The binder covers a largely hydrophobic surface of adenine phosphoribosyltransferase from Kribbella jejuensis, where both ends of the target chain lie near a loop bearing a tryptophan and two aspartates. It is an 82-residue minibinder, docked mainly through its second and third helices. All structures and outcomes here are computed predictions, not experimental measurements.

Target sequence: MLGEIGPALAGLYDEVPTVVLGPVSRGSLVGALTAAAVGVGFVEMRKAAGSAVDSDRWVSRTTAPDYQDRQQVFGFRRRLVRPGDRVLMVDDWADTGATAVVARALVDDCGARWIGAACIVDGMMDPRLRHELPLRALLDVRQL

Starting binder: HNLTSEEQKEFDKQFEKLFPIVKAEVEKKLAEKGKVTVNGNLNIIKDVIIETVKKAGVKKKNVMRMKVKLLRKAFDKFVLGI

Backbone model:
């Protein structure tokens, strides 16, 4: 079963990525499976708990506040995504889309090409954001 | 729509009754299918949840919340294996 998750997520887009990006924690699991299925590298979006020691070597962005005014900082080392890269962001479940928005901003900061976001479950309520990202999924909660 | 503390307790109690039913029916249908794919598993899980919530007569205001919570737990178990 796990061996089919990667190909299924990569197949949501026609464009082949050179790098797969996934947020810690469960995004790392499905992102690594997707990267392996495509045969490319995986970059983890890490939660930056104040690690700004080498800020010129890192890129980071903060999510928009959620319904409880909570925010998350995501980042990774700048060298891991280069201007010639084509980046697919992978996560298991999208709630607000805030993580995917941050991922797109990080990819833009690196000068790389953003393909889109791929998730197993799309729980987003904002259809404009889903279209603008874009975000695609294997299951949409609206099908329930 | 946020639930009150008492409404949340009642919702959780209903969830605890419904998840074993969902789990058993998904296990049964996966065994009948034989070969398991991500898309096949997702469709089976989806259909079982829809039918289980309908049969249980979940209050209309809770239907989507119950479906989503059942899906999250079934997803972890049957799709990710965690």
């Amino acid at each position: 079963m796990l061996g089919e998750i990667g190909p299924a997520l990569a197949g949501l887009y026609d464009e082949v990525p050179t790098v797969v990006l996934g947020p810690v924690s469960r995004g790392s699991l499905v992102g690594a499976l997707t990267a392996a299925a495509v045969g490319v590298g995986f970059v983890e979006m890490r939660k930056a708990a104040g690690s700004a020691v080498d800020s010129d070597r890192w890129v980071s962005r903060t999510t928009a506040p959620d319904y409880q005014d909570r925010q998350q900082v995501f980042g990774f080392r700048r060298r891991l995504v280069r201007p010639g890269d084509r980046v697919l962001m992978v996560d298991d479940w999208a709630d607000t889309g805030a993580t995917a928005v941050v991922a797109r901003a990080l990819v833009d900061d690196c000068g790389a090409r953003w393909i889109g976001a791929a998730c197993i479950v799309d729980g987003m309520m904002d259809p404009r954001l889903r279209h603008e990202l874009p975000l695609r999924a294997l299951l949409d909660v609206r099908q329930l | 729509h946020n639930l009150t503390s008492e409404e949340q307790k009642e919702f959780d109690k209903q969830f605890e009754k419904l998840f074993p039913i969902v789990k058993a029916e998904v296990e049964k249908k996966l065994a009948e299918k034989g070969k398991v794919t991500v898309n096949g598993n997702l469709n089976i899980i989806k259909d079982v949840i829809i039918e289980t919530v309908k049969k249980a007569g979940v209050k209309k205001k809770n239907v989507m919340r119950m479906k989503v919570k059942l899906l999250r737990k079934a997803f972890d178990k049957f799709v990710l294996g965690i």

Each round changes the parent sequence, meaning the best binder so far.

Round 1 makes Leu71Ile, Arg72Glu and Ile82Val. In helix 3, Leu71 rests on target Trp93 and Leu139, while Arg72 lies against Trp93 and forms a salt bridge with Asp95. Terminal Ile82 grazes target Arg26. The variant is dropped, predicted to bind worse. Ile71 keeps both partners, Val82 loses touch, and Glu72 retains only Trp93. Putting an acid near target Asp95 probably replaces attraction with repulsion.

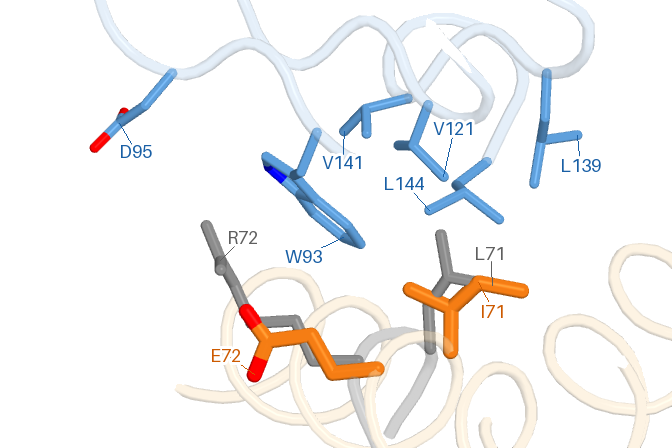
Leu71Ile and Arg72Glu near target Trp93, Asp95 and Leu139, with old side chains gray, new ones orange and target residues blue. Throughout, dashed lines are the polar contacts of just the one model drawn; a bond that most other predictions lack is treated as absent in the text.

Round 2 makes Leu42Phe and Lys46Met in helix 2. Leu42 sits against target Ile120, Leu138 and Leu139, and Lys46 against Gln143 and Leu144. With these applied, binding is expected to weaken. Both keep their partners, Phe42 adding target Met1 and Met46 adding Leu139, but binder Phe75 leaves target Val121. The added ring may shift how the helices sit.

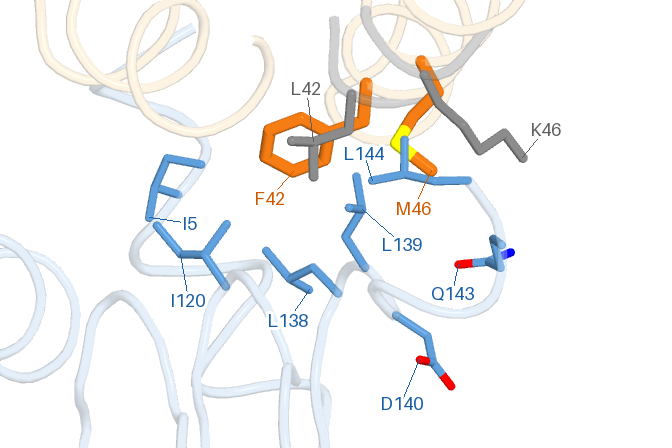
Leu42Phe and Lys46Met beside target Ile120, Leu138, Leu139, Gln143 and Leu144.

Round 3 combines Leu42Pro, Ile50Leu and Leu80Val. Leu42 occupies the patch around target Ile120, Ile50 meets target Leu144, and Leu80 skims target Leu29 and its neighbors. The changes are predicted to leave the binder far less able to bind. No reliable placement emerges, plausibly because proline, lacking a backbone amide hydrogen, disrupts helix 2.

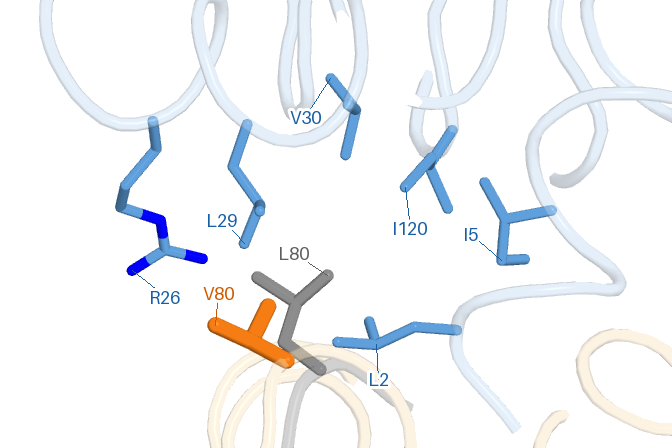
Leu80Val with target Leu2, Ile5, Leu29 and Val30.

Round 4 tries Asn39Gln, Leu42Val and Arg72Met. Asn39 brushes target Leu138, Leu42 covers Ile120, Leu138 and Leu139, and Arg72 pairs with Asp95. Owing to these changes, the modelled complex weakens. Gln39 gains a hydrogen bond to the Leu138 backbone, but the shorter Val42 reaches only Leu139 and Met72 cannot form a salt bridge. Those losses likely outweigh the gain.

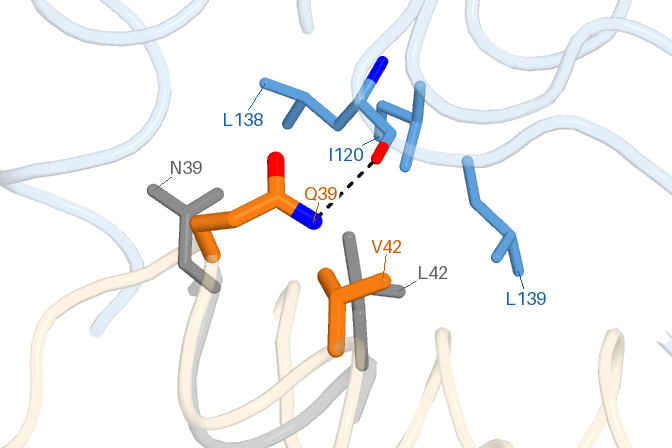
Leu42Val and Asn39Gln near target Ile120, Leu138 and Leu139.

Round 5 assesses Val38Asn, Leu42Val and Ile50Tyr along helix 2. Val38 touches target Glu4, with a backbone hydrogen bond, while Leu42 and Ile50 cover the target's C-terminal leucines. The binder is predicted to fall far short of the parent sequence. Its position becomes uncertain, perhaps because the helix's aliphatic face is altered in both shape and polarity.

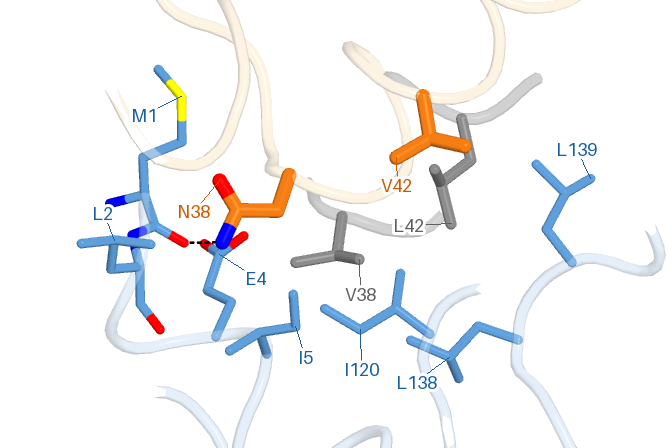
Val38Asn and Leu42Val with target Glu4, Ile120 and Leu139.

Round 6 brings Ile50Asn, Val68Met and Phe75Trp. Ile50 contacts target Leu144, Val68 grazes Trp93 and Leu144, and Phe75 nestles among target Asp92, Trp93, Ile120 and Val121. The variant is discarded, with far worse predicted binding. It finds no convincing docking arrangement; lost hydrophobic cover at 50 and extra bulk at 75 could both contribute.

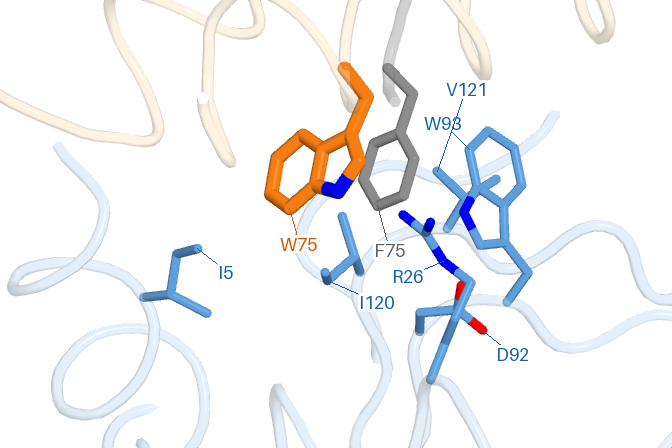
Phe75Trp among target Asp92, Trp93, Ile120 and Val121.

Round 7 pairs Leu71Tyr with Arg72Met. Both old residues lean on target Trp93, and Arg72 also bridges to Asp95. When the pair is applied, binding is expected to weaken sharply. The binder has no dependable placement, possibly because tyrosine crowds a leucine-sized space just as the salt bridge disappears.

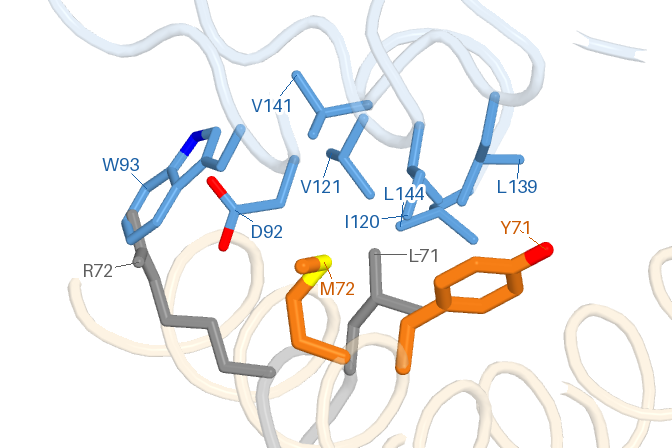
Leu71Tyr and Arg72Met near target Trp93, Val121 and Leu139.

Round 8 makes Lys46Arg and Lys77Val. Lys46 lies along target Gln143 and Leu144, whereas Lys77 has no lasting partner. The variant is predicted to be about as able to bind as before, and is not carried forward. Arg46 keeps those contacts and adds Leu139, and Val77 stays off the target. One long, basic side chain apparently stands in for another.

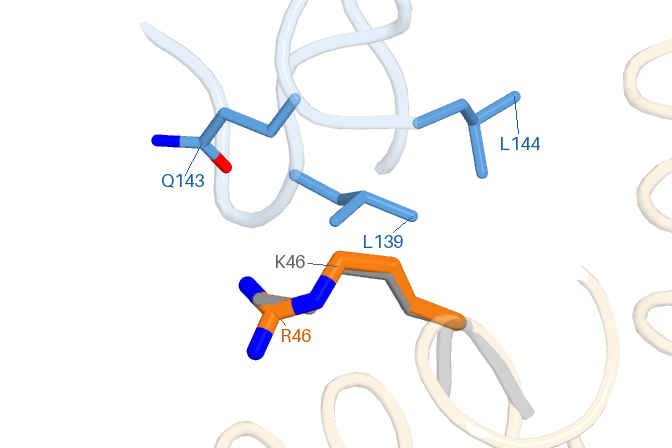
Lys46Arg beside target Leu139, Gln143 and Leu144.

Round 9 tries Arg72Phe and Asp76Glu, at residues that form salt bridges with target Asp95 and Arg26, respectively. With these changes, the computed complex weakens. Glu76 preserves its bridge, while Phe72 touches target Arg26 and Trp93 but offers Asp95 no charge. Aromatic packing seems a poor substitute for that pairing.

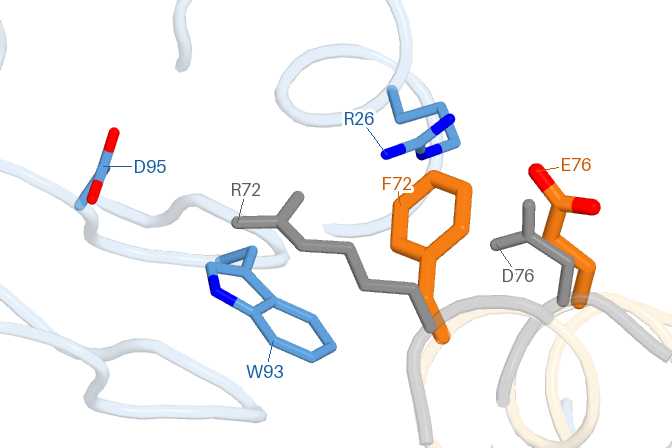
Arg72Phe and Asp76Glu with target Arg26, Trp93 and Asp95.

Round 10 assesses Leu71Val, Phe78Trp and Leu80Ile. Leu71 spans target Trp93 and Leu139, while Phe78 and Leu80 only brush the target, near Met1 and Leu2. In the prediction, the binder underperforms the parent sequence. Val71 trades Leu139 for Leu144, Ile80 settles against target Leu2, and Trp78 stays marginal. Valine may be too short to fill leucine's place.

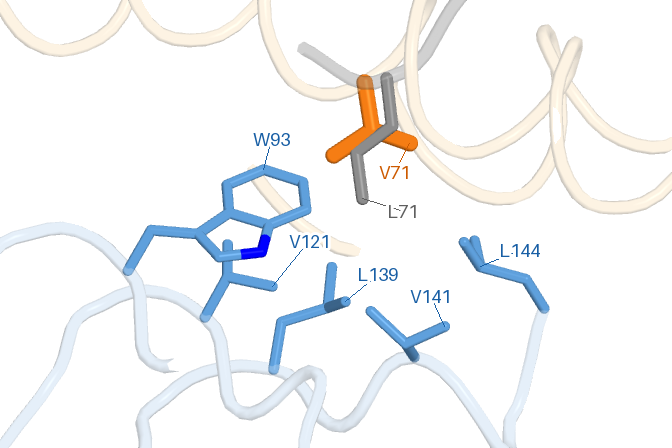
Leu71Val near target Trp93, Leu139 and Leu144.

Round 11 combines Leu71Met and Phe75Trp, where both old residues touch target Trp93. The variant is set aside, as modelled binding is worse. Met71 keeps leucine's partners, but Trp75 meets target Ile5 and Ile120 while giving up Asp92, Trp93 and Val121. The larger ring probably fits poorly against that loop.

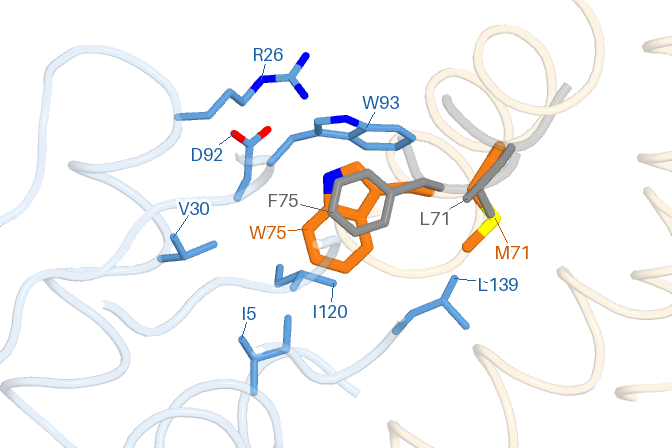
Phe75Trp and Leu71Met with target Ile5, Asp92, Trp93 and Ile120.

Round 12 makes Thr37Tyr and Arg72Met. Thr37, in the loop before helix 2, rests on target Glu4, and Arg72 engages Trp93 and Asp95. With both applied, binding is expected to weaken greatly. Tyr37 hardly reaches Glu4, Met72 retains only Trp93, and binder Phe75 slips off Trp93 and Val121. Losses at separate parts of the interface may compound.

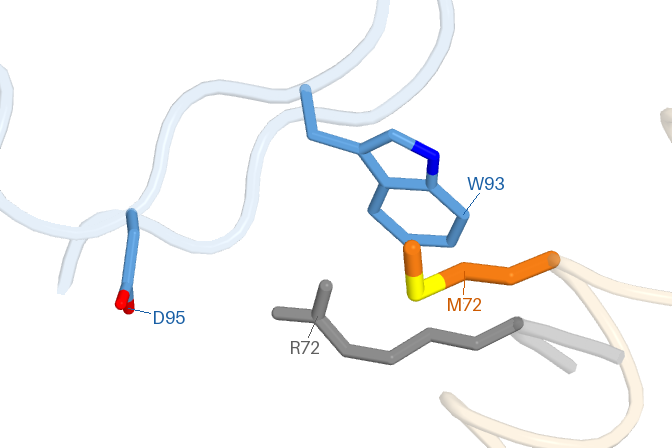
Arg72Met beside target Trp93 and Asp95.

Round 13 introduces Lys46Phe, Phe75Tyr and Leu80His. Lys46 contacts target Gln143 and Leu144, Phe75 fills the space by Asp92 and Ile120, and Leu80 skims the patch around target Leu29. The binder is predicted to be much less able to bind. No trustworthy bound structure results, so contacts cannot show which change is responsible.

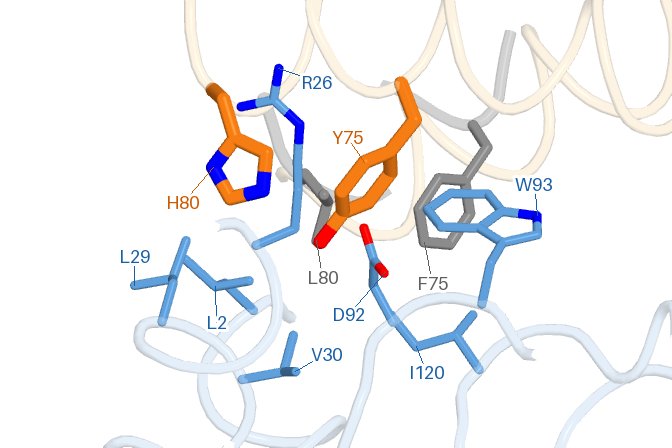
Phe75Tyr and Leu80His near target Arg26, Leu29, Asp92 and Trp93.

Round 14 tries Ile50Ser, Lys67Arg and Leu80Phe. Ile50 and Lys67 touch target Leu144, the lysine also hydrogen bonding to its backbone, while Leu80 makes only glancing contacts. Owing to these changes, the predicted complex weakens. Arg67 preserves lysine's interactions and Phe80 presses against target Leu2, Arg26, Leu29 and Val30. However, Ser50 nearly loses Leu144 and binder Phe75 leaves Asp92 and Trp93, which likely costs more than the new packing returns.

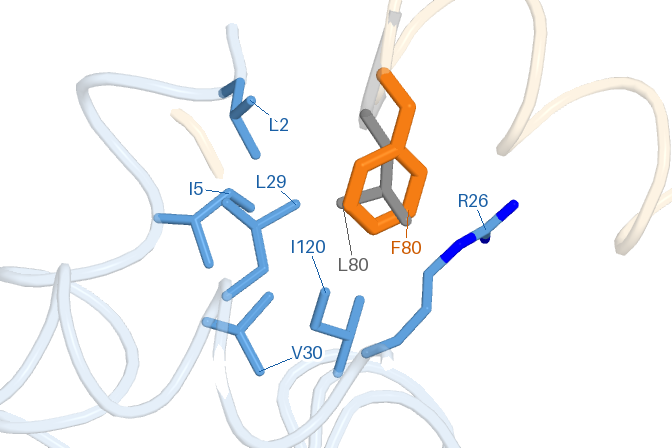
Leu80Phe among target Leu2, Arg26, Leu29 and Val30.

Round 15 assesses Phe75Leu and Leu80Thr. Phe75 contacts target Asp92, Trp93, Ile120 and Val121, and Leu80 lightly brushes the adjoining patch. The binder is predicted to outperform the parent sequence by a wide margin, and replaces it. Leu75 holds Trp93 and Ile120, and Thr80 stays peripheral. Binder Val38, Val68 and Ile82 now meet target Ala8, Trp93 and Leu29, respectively. Smaller side chains may let helix 3 seat better, though neither change can be credited alone.

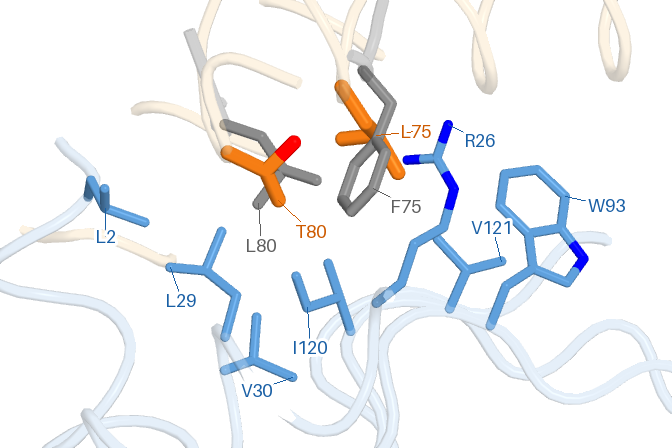
Phe75Leu and Leu80Thr with target Leu29, Trp93 and Ile120.

Round 16 makes Val68Ile and Arg72Val on this new parent sequence. Both old residues touch target Trp93, and Arg72 still pairs with Asp95. The variant is dropped, with far worse computed binding. Both replacements keep Trp93, but the salt bridge is gone and binder Leu42 leaves target Ile120. The missing charge is the likeliest cause, since every variant lacking Arg72 has fared worse.

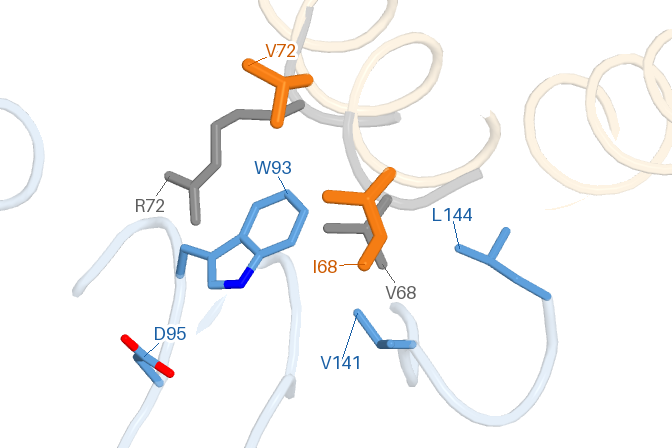
Val68Ile and Arg72Val near target Trp93, Asp95 and Leu144.

Round 17 combines Asn39Val, Asn41Leu and Leu75Lys. Asn39 grazes target Leu138, Asn41 touches target Met1, and Leu75 rests on Trp93 and Ile120. When these are applied, binding is expected to strengthen, and the variant becomes the parent sequence. Val39 and Leu41 keep the same partners. Lys75 retains leucine's contacts and adds a salt bridge to target Asp92, despite the like charge of target Arg26 nearby. Its slim hydrocarbon stem and charged tip plausibly suit this mixed site, though Leu41 may also help by offering methionine a nonpolar neighbor.

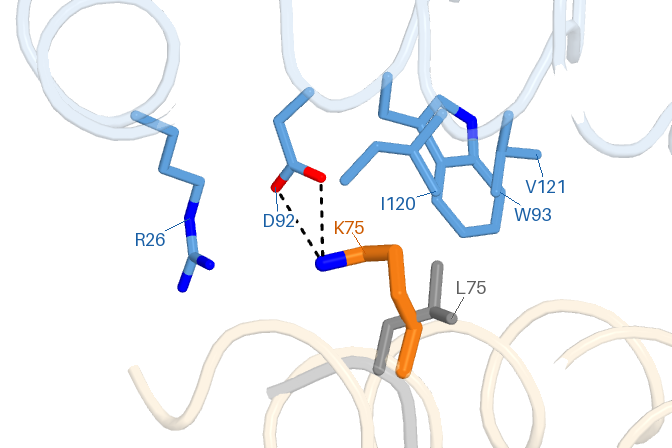
Leu75Lys among target Arg26, Asp92, Trp93 and Ile120.

Round 18 tries Val68Ile and Asp76Ala. Val68 touches target Trp93, and Asp76 bridges to target Arg26 while sitting near the like-charged Asp92. The binder is predicted to remain about as able to bind, so the parent sequence stands. Ile68 keeps Trp93, and Ala76 has no steady partner. Losing an attraction and a repulsion together may roughly cancel. The apparent tolerance of Ile68 also points to Arg72Val as the trouble in round 16.

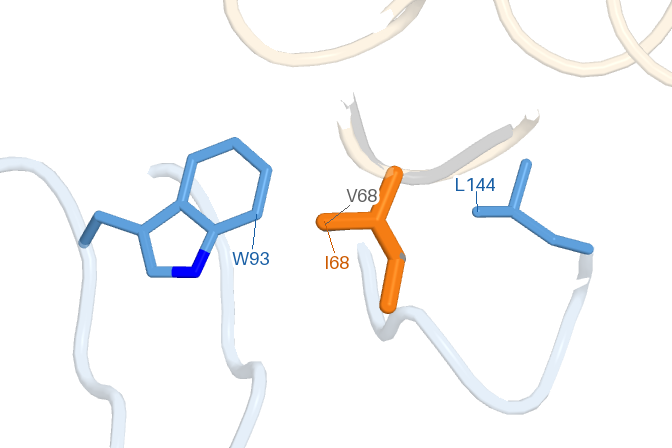
Val68Ile beside target Trp93 and Leu144.

Round 19 makes His1Ser, Asp76Ile and Ile82Leu. Binder His1 has no stable contact, Asp76 pairs with target Arg26, and Ile82 lies on target Arg26 and Leu29. The modelled complex holds about as before, and the changes are not kept. Ser1 and Ile76 make no lasting contact, while Leu82 takes over isoleucine's partners. The bridge to Arg26 again appears dispensable.

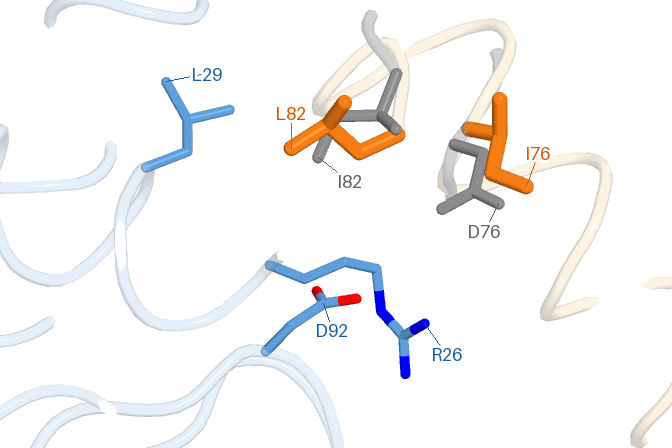
Ile82Leu and Asp76Ile with target Arg26, Leu29 and Asp92.

The best design overall comes from round 17. It differs from the start by Asn39Val, Asn41Leu, Phe75Lys and Leu80Thr, and is predicted to bind far better, with a confidently modelled interface.

Final binder: HNLTSEEQKEFDKQFEKLFPIVKAEVEKKLAEKGKVTVVGLLNIIKDVIIETVKKAGVKKKNVMRMKVKLLRKAKDKFVTGI

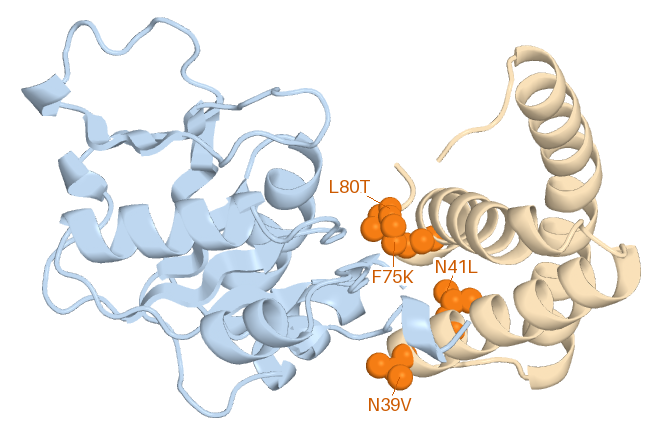
The whole final complex, with the target pale blue, the binder pale orange and side chains that differ from the start as orange spheres.

Against this target, the predictions favor aliphatic packing joined to positive charges facing the aspartates. On helix 3, Val68 and Leu71 cover target Trp93, Arg72 pairs with Asp95, and Lys75 pairs with Asp92. On helix 2, they favor Val38 and Leu41 against the target's N-terminus, leucine at 42 against Ile120 and Leu138, and lysine or arginine at 46. Binder Ile50 and Lys67 hold target Leu144. A small threonine serves at 80, while positions 76, 77 and 82 appear to allow some variation.

The predictions disfavor removing Arg72, placing aromatic rings at 42, 71 or 75, shortening Leu42 or Leu71, putting proline in helix 2, and making position 50 polar. Because every round changes several residues, these preferences are inferred from combinations. Together they suggest that side chains sized to let both helices settle matter more than extra contacts at the rim.